# Editing a minibinder against Pseudomonas acyl carrier protein

The target is acyl carrier protein from Pseudomonas.

Target sequence: MDIKTQIETLLSSFWDKRAQDIIDDPLSTDELGAPLDSISAVDAFVGIDKLVQRKLPVELIIRHGGYNSKVQFITEITDKVLRHLKEQPK

Starting binder sequence: MKLKKKNKKIIKAYINYLRENIPEYGEVFENEPDKEEKMEALRSLKELLKMMRTIKEEAGDELGEEFDELFEEAEDLLEEIENQ

Here is the predicted structure of the unmutated complex.
């Protein structure tokens, strides 16, 4: 399994877990996407850093205003991670 | 008094992230021989401070003393780096 697919799978699992947490909490005022702002997404990068074996600059990769869809979340982060790895190979 | 216990868990995780990463930005900037890695650490620290300011404005004093200490530590670190 290539690294792109591994990143996408991890992000998909994170998004689905977050979406389920919002559905399960009837008192939540969170909207899906907003909880995936800079604070929430930090946890997703623990796994991604391990996959790519380097410390990614999370603050430069995540969208500060959150994401409007699962596809946007997965696609934008994956593309930025892969672009970062190409620009700064170790 | 609605329960946002999930937000407290997220904030705690973010504080743990800050505690681990703020000192490392300084160490990378001082010790890393690769110019690109140094500049990446500086950019990351600047963006981290922007995020912390936004969170501080939204959550205020409910973040606790540890967040405020880490915010001051990050500000001091950036000032130290920029005065070099």
């Amino acid at each position: 399994m290539d690294i792109k697919t591994q990143i996408e799978t991890l992000l998909s699992s994170f998004w689905d877990k977050r979406a389920q947490d919002i559905i399960d909490d009837p008192l939540s005022t969170d909207e899906l996407g907003a909880p995936l702002d800079s604070i929430s997404a930090v946890d997703a990068f623990v796994g991604i850093d391990k996959l790519v074996q380097r410390k990614l600059p999370v603050e430069l990769i995540i969208r500060h205003g959150g994401y409007n869809s699962k596809v946007q979340f997965i696609t934008e982060i994956t593309d930025k991670v892969l672009r970062h790895l190409k620009e700064q190979p170790k | 008094m609605k329960l946002k216990k999930k937000n407290k868990k997220i904030i705690k995780a973010y504080i743990n992230y800050l505690r681990e990463n703020i000192p490392e930005y300084g160490e990378v900037f001082e010790n890393e021989p690769d110019k690109e890695e140094k500049m990446e650490a500086l950019r990351s620290l600047k963006e981290l401070l922007k995020m912390m300011r936004t969170i501080k404005e939204e959550a205020g004093d409910e973040l606790g003393e540890e967040f405020d200490e880490l915010f001051e530590e990050a500000e001091d670190l950036l000032e130290e780096i920029e005065n070099q």

Every structure and outcome here is computed, not measured.

## K4Q+N7L

Q: In a binder loop, Lys4 has no lasting target contact and Asn7 only grazes target Asp30. What does K4Q+N7L do?

A: The variant is predicted to bind worse, so the starting design remains the current lead. The pair removes a charge and adds a hydrophobic side chain, but without a reliable pose the cause is unclear.

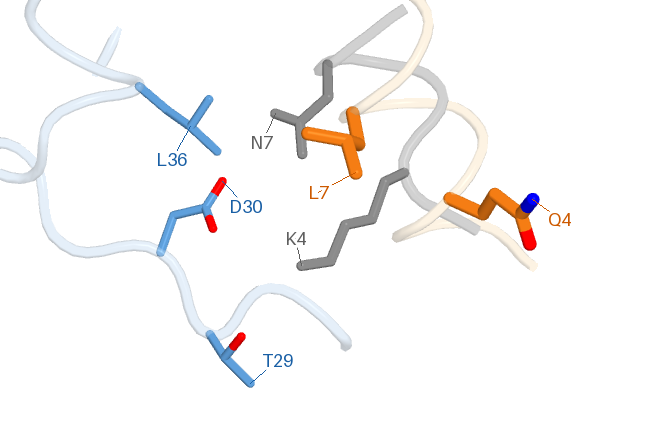
N7L and K4Q near target Thr29, Asp30 and Leu36, with old side chains gray, new ones orange and target residues blue. These views use one predicted model apiece and draw its polar contacts as dashes; the text counts only contacts that most of the models share.

## Y17R+N21M

Q: On binder helix 1, Tyr17 rests against target Val42 and Glu59 and hydrogen-bonds to the latter, while Asn21 hydrogen-bonds to target Lys55. How does Y17R+N21M fare?

A: Predicted binding is reduced, and the binder's placement becomes uncertain. Losing the aromatic ring or either hydrogen bond could be responsible.

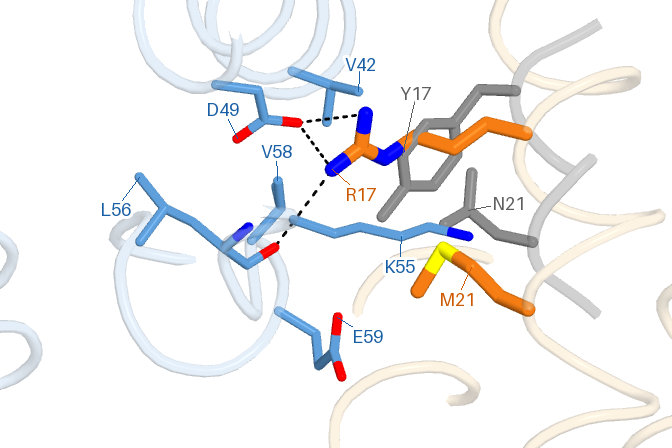
Y17R and N21M with target Val42, Lys55 and Glu59.

## K6R+E47V

Q: The binder's loop residue Lys6 lies near the similarly charged target Arg18, and Glu47 on helix 2 touches target Glu59, Leu60 and His64. What follows from K6R+E47V?

A: The modelled interface deteriorates, leaving no dependable pose. Arginine may preserve the repulsion, and valine may be too short for glutamate's contacts, but the two effects cannot be separated.

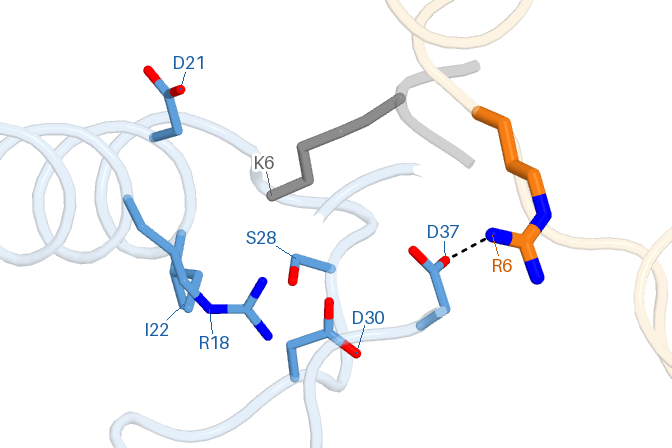
K6R with target Arg18, Asp21 and Asp37.

## I10E+I55F

Q: Binder Ile10 on helix 1 and Ile55 on helix 2 both press against target Ile39. What is the effect of I10E+I55F?

A: This pair is predicted to bind worse and cannot be placed reliably. A charge beside hydrophobic target Ile39 may be costly, or the larger ring may crowd it.

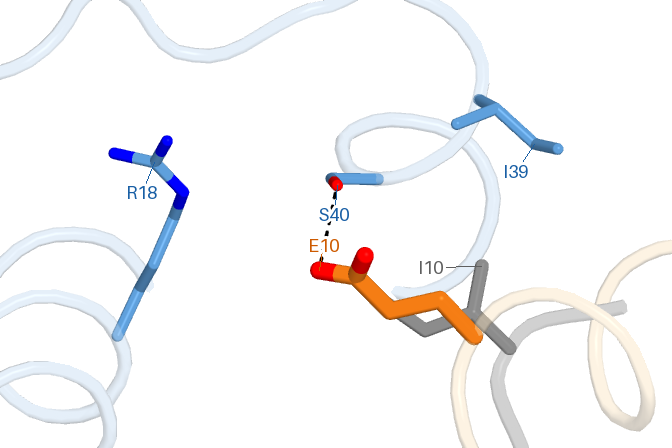
I10E with target Arg18, Ile39 and Ser40.

## E58K

Q: Glu58 on binder helix 2 has no consistent target partner. Does reversing its charge with E58K matter?

A: Predicted binding is essentially unchanged, and the edit is not kept. Lys58 meets target Leu32 and Pro35, while binder Met1, Leu3 and Lys4 reach target Glu31, Leu32 and Ser28, respectively. Additional contacts do not necessarily make a better interface.

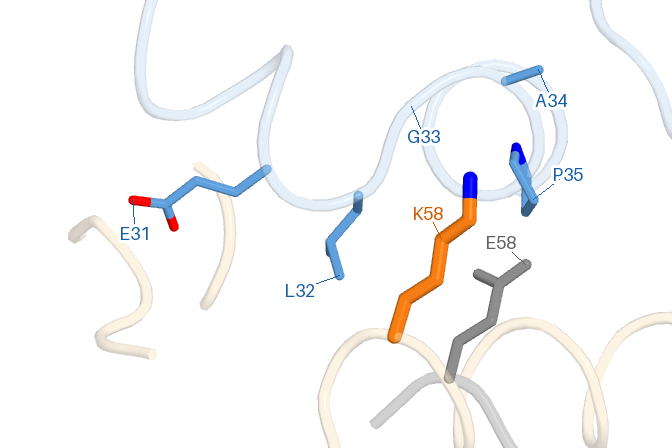
E58K with target Glu31, Leu32 and Pro35.

## Y14F

Q: Tyr14 on binder helix 1 lies against target Ile39 and Val42. What happens when Y14F removes its hydroxyl?

A: The modelled interface improves, and this variant becomes the current lead. Phe14 keeps both contacts, binder Tyr17 gains a hydrogen bond to the backbone of target Val58, and binder Tyr25 settles against target Glu59. A nonpolar ring probably suits this hydrophobic patch because it has no hydroxyl to strip of water.

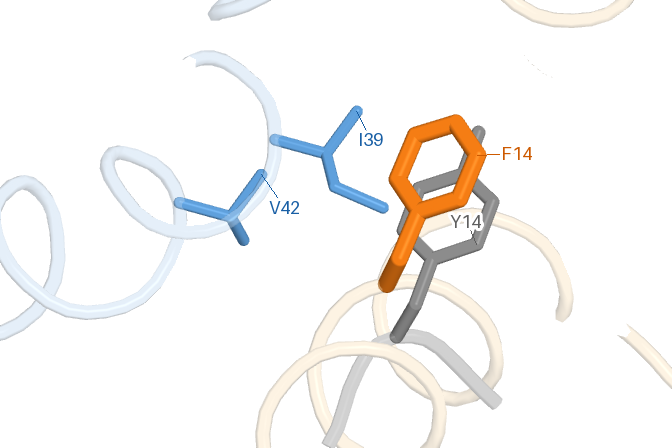
Y14F with target Ile39 and Val42.

## L3I+N7F

Q: In the current lead's loop, Leu3 brushes target Asp30 and Leu36, while Asn7 holds no regular contact. How does L3I+N7F compare?

A: It is predicted to bind about as well, so the current lead stays. Ile3 has no stable partner, but Phe7 meets target Leu32 and Leu36. Binder Lys6 gains a salt bridge to target Asp21, binder Glu40 touches target Leu60, and binder Ser44 hydrogen-bonds to target Glu59. The contacts do not explain the lack of benefit.

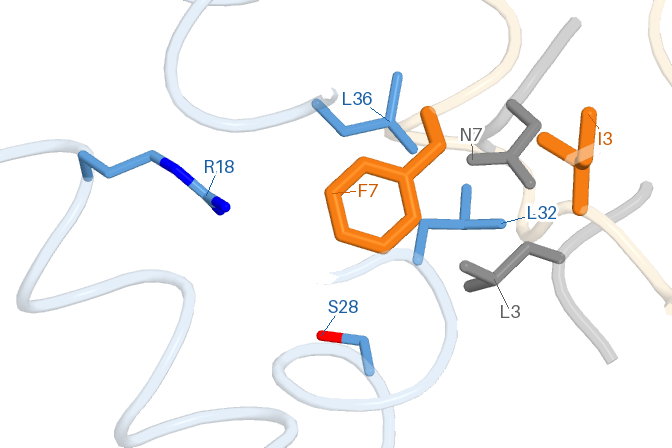
L3I and N7F near target Leu32 and Leu36, with the old binder laid onto the new pose.

## E40H+E47A

Q: On binder helix 2, Glu40 only skims target Gln88, whereas Glu47 lies against target Glu59, Leu60 and His64. What does E40H+E47A do?

A: Predicted binding is greatly reduced, with no trustworthy pose. Alanine's short reach may sacrifice packing, though the histidine could also contribute.

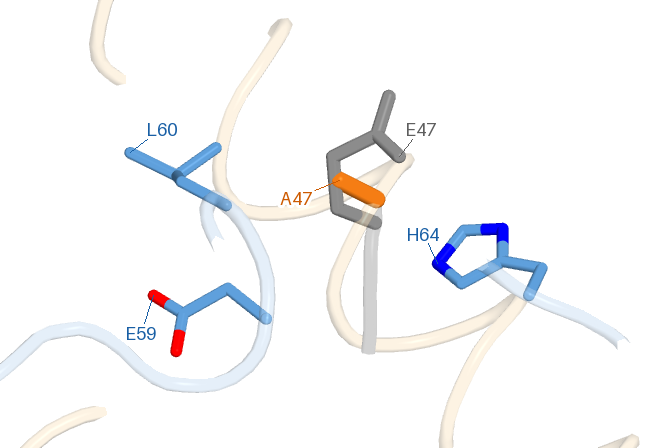
E47A with target Glu59, Leu60 and His64.

## S44H

Q: Ser44 on binder helix 2 makes only glancing contact with target Glu59 and Leu60. What comes of S44H?

A: The variant is predicted to bind better, and S44H joins Y14F in the current lead. His44 rests against target Pro57 and Leu60 and hydrogen-bonds to target Glu59. Its ring plausibly fills space that serine leaves open while offering the carboxylate a polar partner.

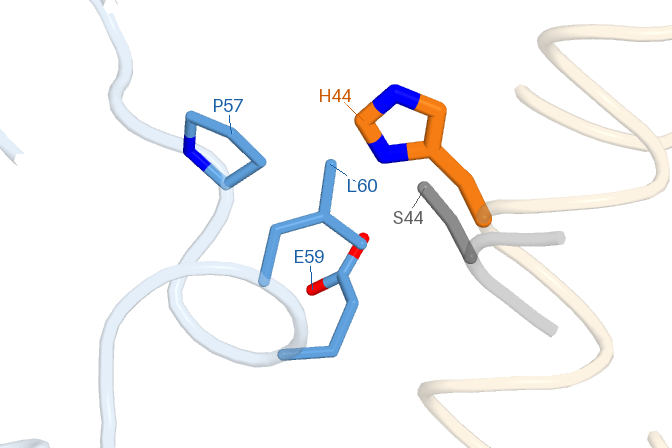
S44H with target Pro57, Glu59 and Leu60.

## K9R+A13V

Q: On binder helix 1, Lys9 just reaches target Asp43, and Ala13 sits against the same residue. How does K9R+A13V fare?

A: Predicted binding is improved, and both edits enter the current lead. Arg9 forms a salt bridge with target Asp43, while Val13 contacts target Val46. Charge pairing and hydrophobic packing may both help, but their shares are unknown.

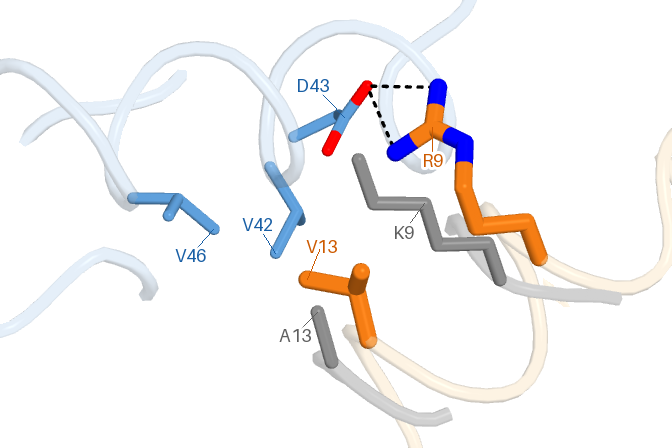
A13V and K9R with target Val42, Asp43 and Val46.

## Y17R

Q: Binder Tyr17 now lies against target Val58 and Glu59, hydrogen-bonding to the former's backbone and to the latter. What does Y17R do alone?

A: The modelled interface deteriorates. Arg17 still touches target Val58 and gains a salt bridge to target Asp49 and a hydrogen bond to the backbone of target Leu56. These apparently do not make up for tyrosine's hydrogen bonds and its fit against target Glu59.

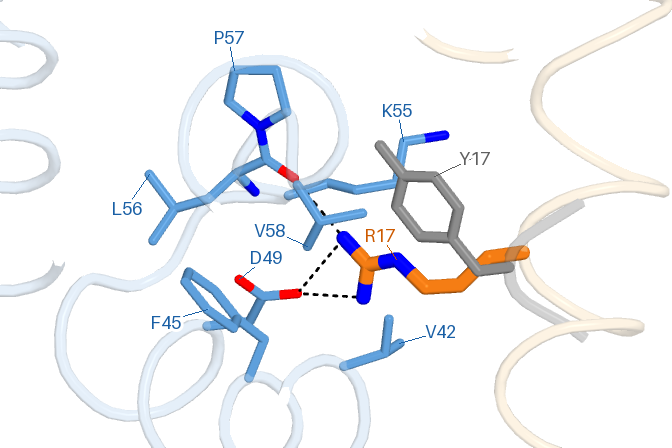
Y17R with target Asp49, Leu56 and Val58.

## Y17R+E47A

Q: Binder Tyr17 engages target Val58 and Glu59, and binder Glu47 touches target Glu59 and Leu60. What happens with Y17R+E47A?

A: This variant is predicted to bind much worse. Arg17 again meets target Asp49, Leu56 and Val58, Ala47 retains only target Glu59, and binder Tyr25 stops packing against that glutamate. The drop exceeds that for Y17R alone, suggesting that shortening binder residue 47 adds a cost.

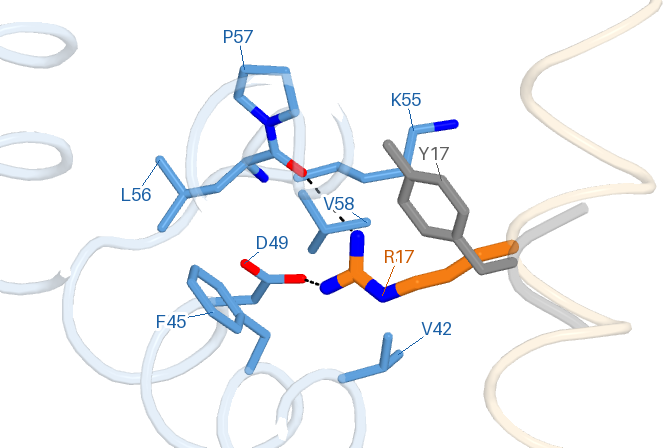
Y17R in the paired variant, with target Asp49, Leu56 and Val58.

## F71L

Q: Phe71 on binder helix 3 makes no sustained contact with the target. What is the effect of F71L?

A: Predicted binding is reduced. Leu71 also lacks a target partner, and binder Glu47 gains contact with target His64, so the contacts offer no explanation. The larger ring may help support the binder's own fold.

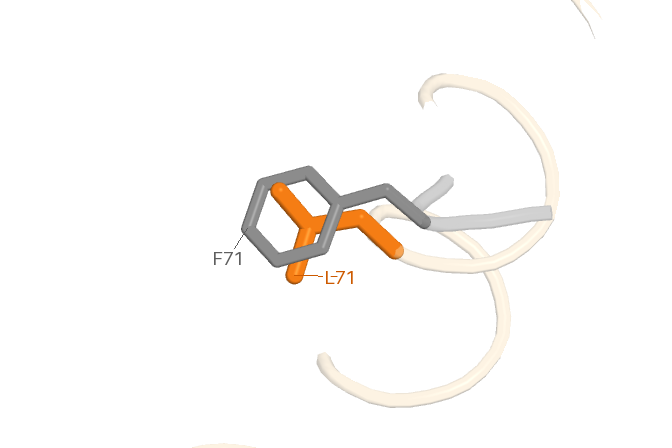
F71L, with no target residue close enough to be drawn.

## Y17R+K50V

Q: Binder Tyr17 hydrogen-bonds to target Val58 and Glu59, while Lys50 on helix 2 grazes target His64. How does Y17R+K50V compare with the current lead?

A: The modelled interface deteriorates sharply, and no clear pose emerges. Since Y17R alone costs less, K50V appears to add harm in this pairing, perhaps because valine suits a helix less well than lysine.

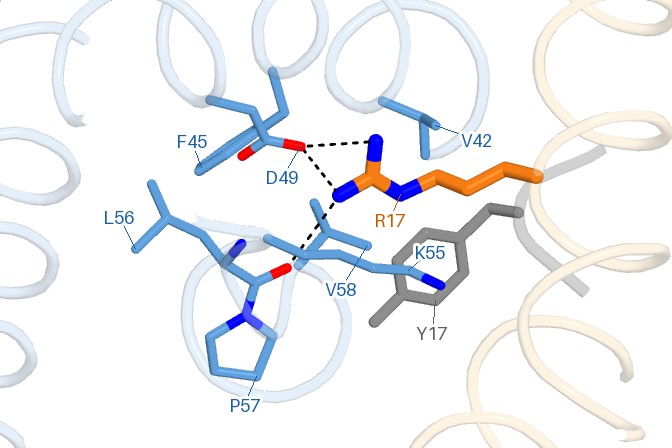
Y17R with target Val42, Asp49 and Val58.

## E47A

Q: Binder Glu47 rests against target Glu59 and Leu60. What does E47A do by itself?

A: The variant is predicted to bind worse. Ala47 keeps target Glu59 but loses target Leu60. Binder Lys50 and Thr54 gain contact with target His64, Thr54 also hydrogen-bonding to its backbone. Glutamate's reach seems to be worth more than these gains, even beside another acidic residue.

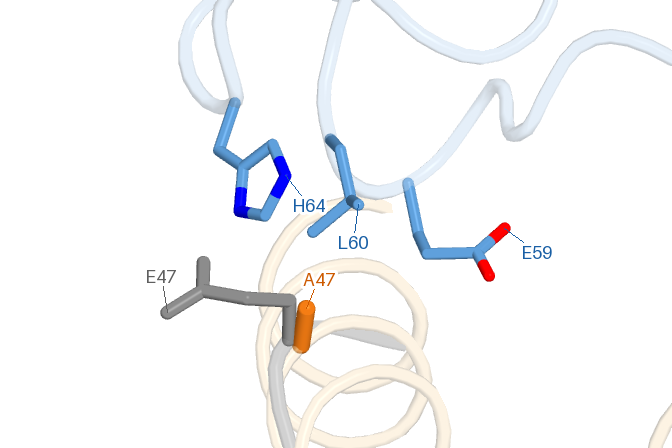
E47A with target Glu59, Leu60 and His64.

## T54D

Q: Thr54 on binder helix 2 lightly touches target Ser38, His64 and Gly65. What follows from T54D?

A: Predicted binding is reduced. Asp54 lies against target His64 and hydrogen-bonds to the backbone of target Gly65, but binder Val13 loses target Val46 and binder Met51 loses target His64. The new polar contact may shift the binder at the expense of packing elsewhere.

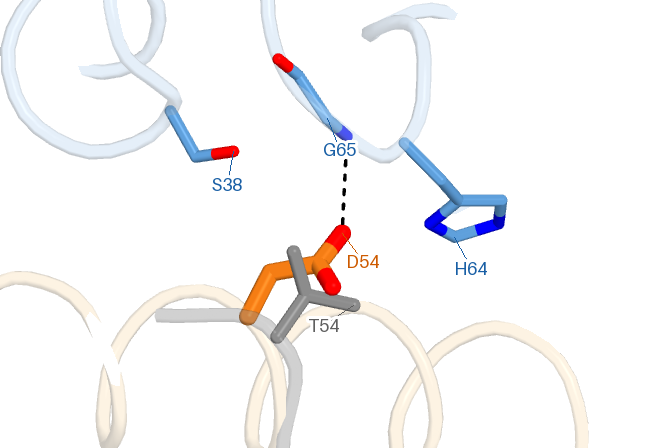
T54D with target Ser38, His64 and Gly65.

## E58I

Q: In the current lead, binder Glu58 hydrogen-bonds to target Ser38 and touches target Asp37, which shares its negative charge. What does E58I do?

A: It is predicted to bind far worse. Ile58 contacts target Leu32 instead, while binder Val13 adds target Asp43 and binder Glu47 adds target His64. Losing the hydrogen bond probably outweighs any relief from repulsion. Lysine's neutral effect in the starting design, where Glu58 is unengaged, suggests that the position tolerates long polar side chains or that its role depends on the pose.

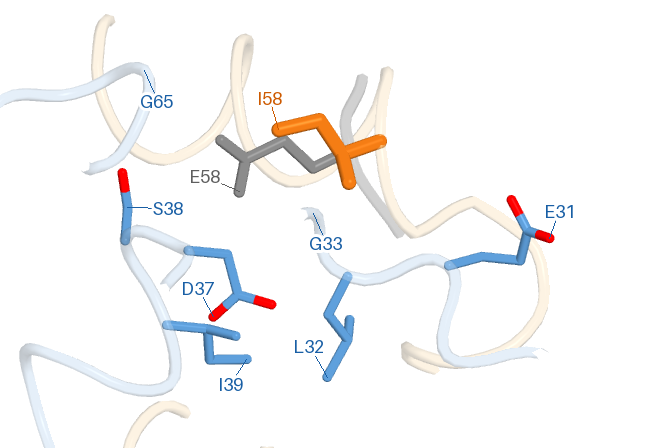
E58I with target Leu32, Asp37 and Ser38.

## I10L+I81V

Q: Binder Ile10 sits against target Ile39 and Asp43, while Ile81 on helix 3 has no lasting target contact. How does I10L+I81V fare?

A: Predicted binding is greatly reduced. Leu10 keeps the same partners and Val81 still has none. Binder Lys6 gains a salt bridge to target Asp21 and binder Glu47 reaches target His64, but binder Val13 and Tyr25 lose their packing against target Val46 and Glu59, respectively. Altered branching at the interface or a change within the fold may shift the helices; neither edit is isolated.

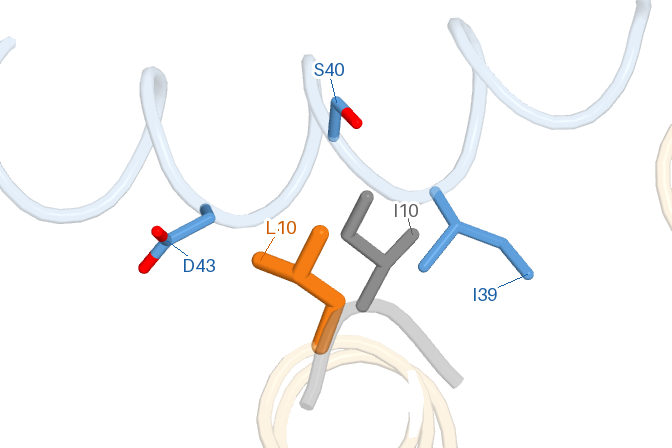
I10L with target Ile39, Ser40 and Asp43.

## M51S

Q: Met51 on binder helix 2 touches target Val58, Glu59, Ile62 and His64. What happens with M51S?

A: The modelled interface deteriorates severely, and the binder has no reliable placement. Small, polar serine probably cannot fill the partly hydrophobic space that methionine occupies.

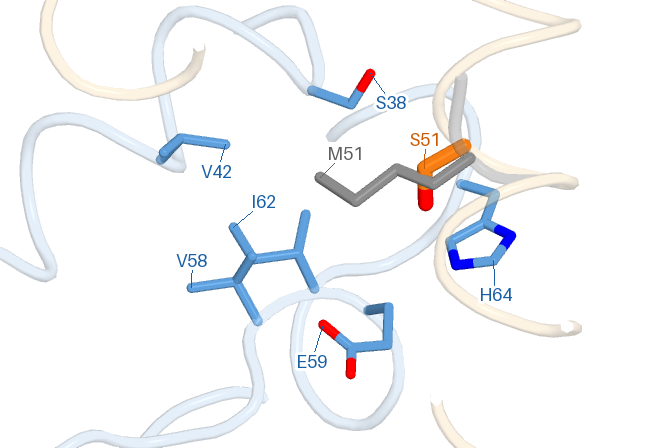
M51S near target Val58, Glu59, Ile62 and His64, with the variant laid onto the earlier design's pose.

## Y14F+S44H+K9R+A13V

The best design overall carries Y14F+S44H+K9R+A13V. It is predicted to bind far better than the starting design, with moderate confidence in the modelled interface.

Final binder sequence: MKLKKKNKRIIKVFINYLRENIPEYGEVFENEPDKEEKMEALRHLKELLKMMRTIKEEAGDELGEEFDELFEEAEDLLEEIENQ

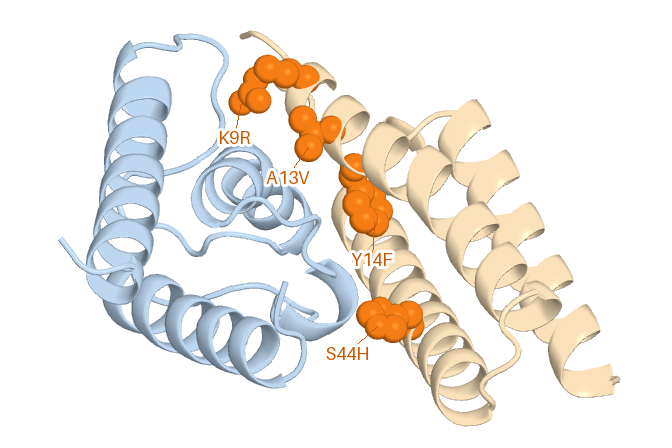
The whole final complex, with the target pale blue, the binder pale orange and side chains that differ from the start as orange spheres.

## What this target wants from a binder

The predictions favor hydrophobic side chains over target Ile39, Val42 and Val46, supplied by binder Ile10, Val13, Phe14 and Ile55, with phenylalanine preferred to tyrosine at position 14. Beside this patch, binder Arg9 pairs with target Asp43, though its benefit is seen only together with Val13.

Along the target stretch from Pro57 to His64, they favor side chains large enough to pack closely. Binder Tyr17, Tyr25 and His44 each combine a ring with a hydrogen bond to target Glu59. Binder Met51 provides a long nonpolar side chain, and binder Glu47 reaches target Leu60. Farther along helix 2, a polar residue at binder position 58 that can hydrogen-bond to target Ser38 appears useful.

The predictions disfavor arginine at binder position 17, aspartate at 54, isoleucine at 58, and trimming Glu47 or Met51 to a small residue. They also favor keeping binder Phe71, although it has no target partner. A new salt bridge or hydrogen bond seems a poor trade when it displaces existing packing.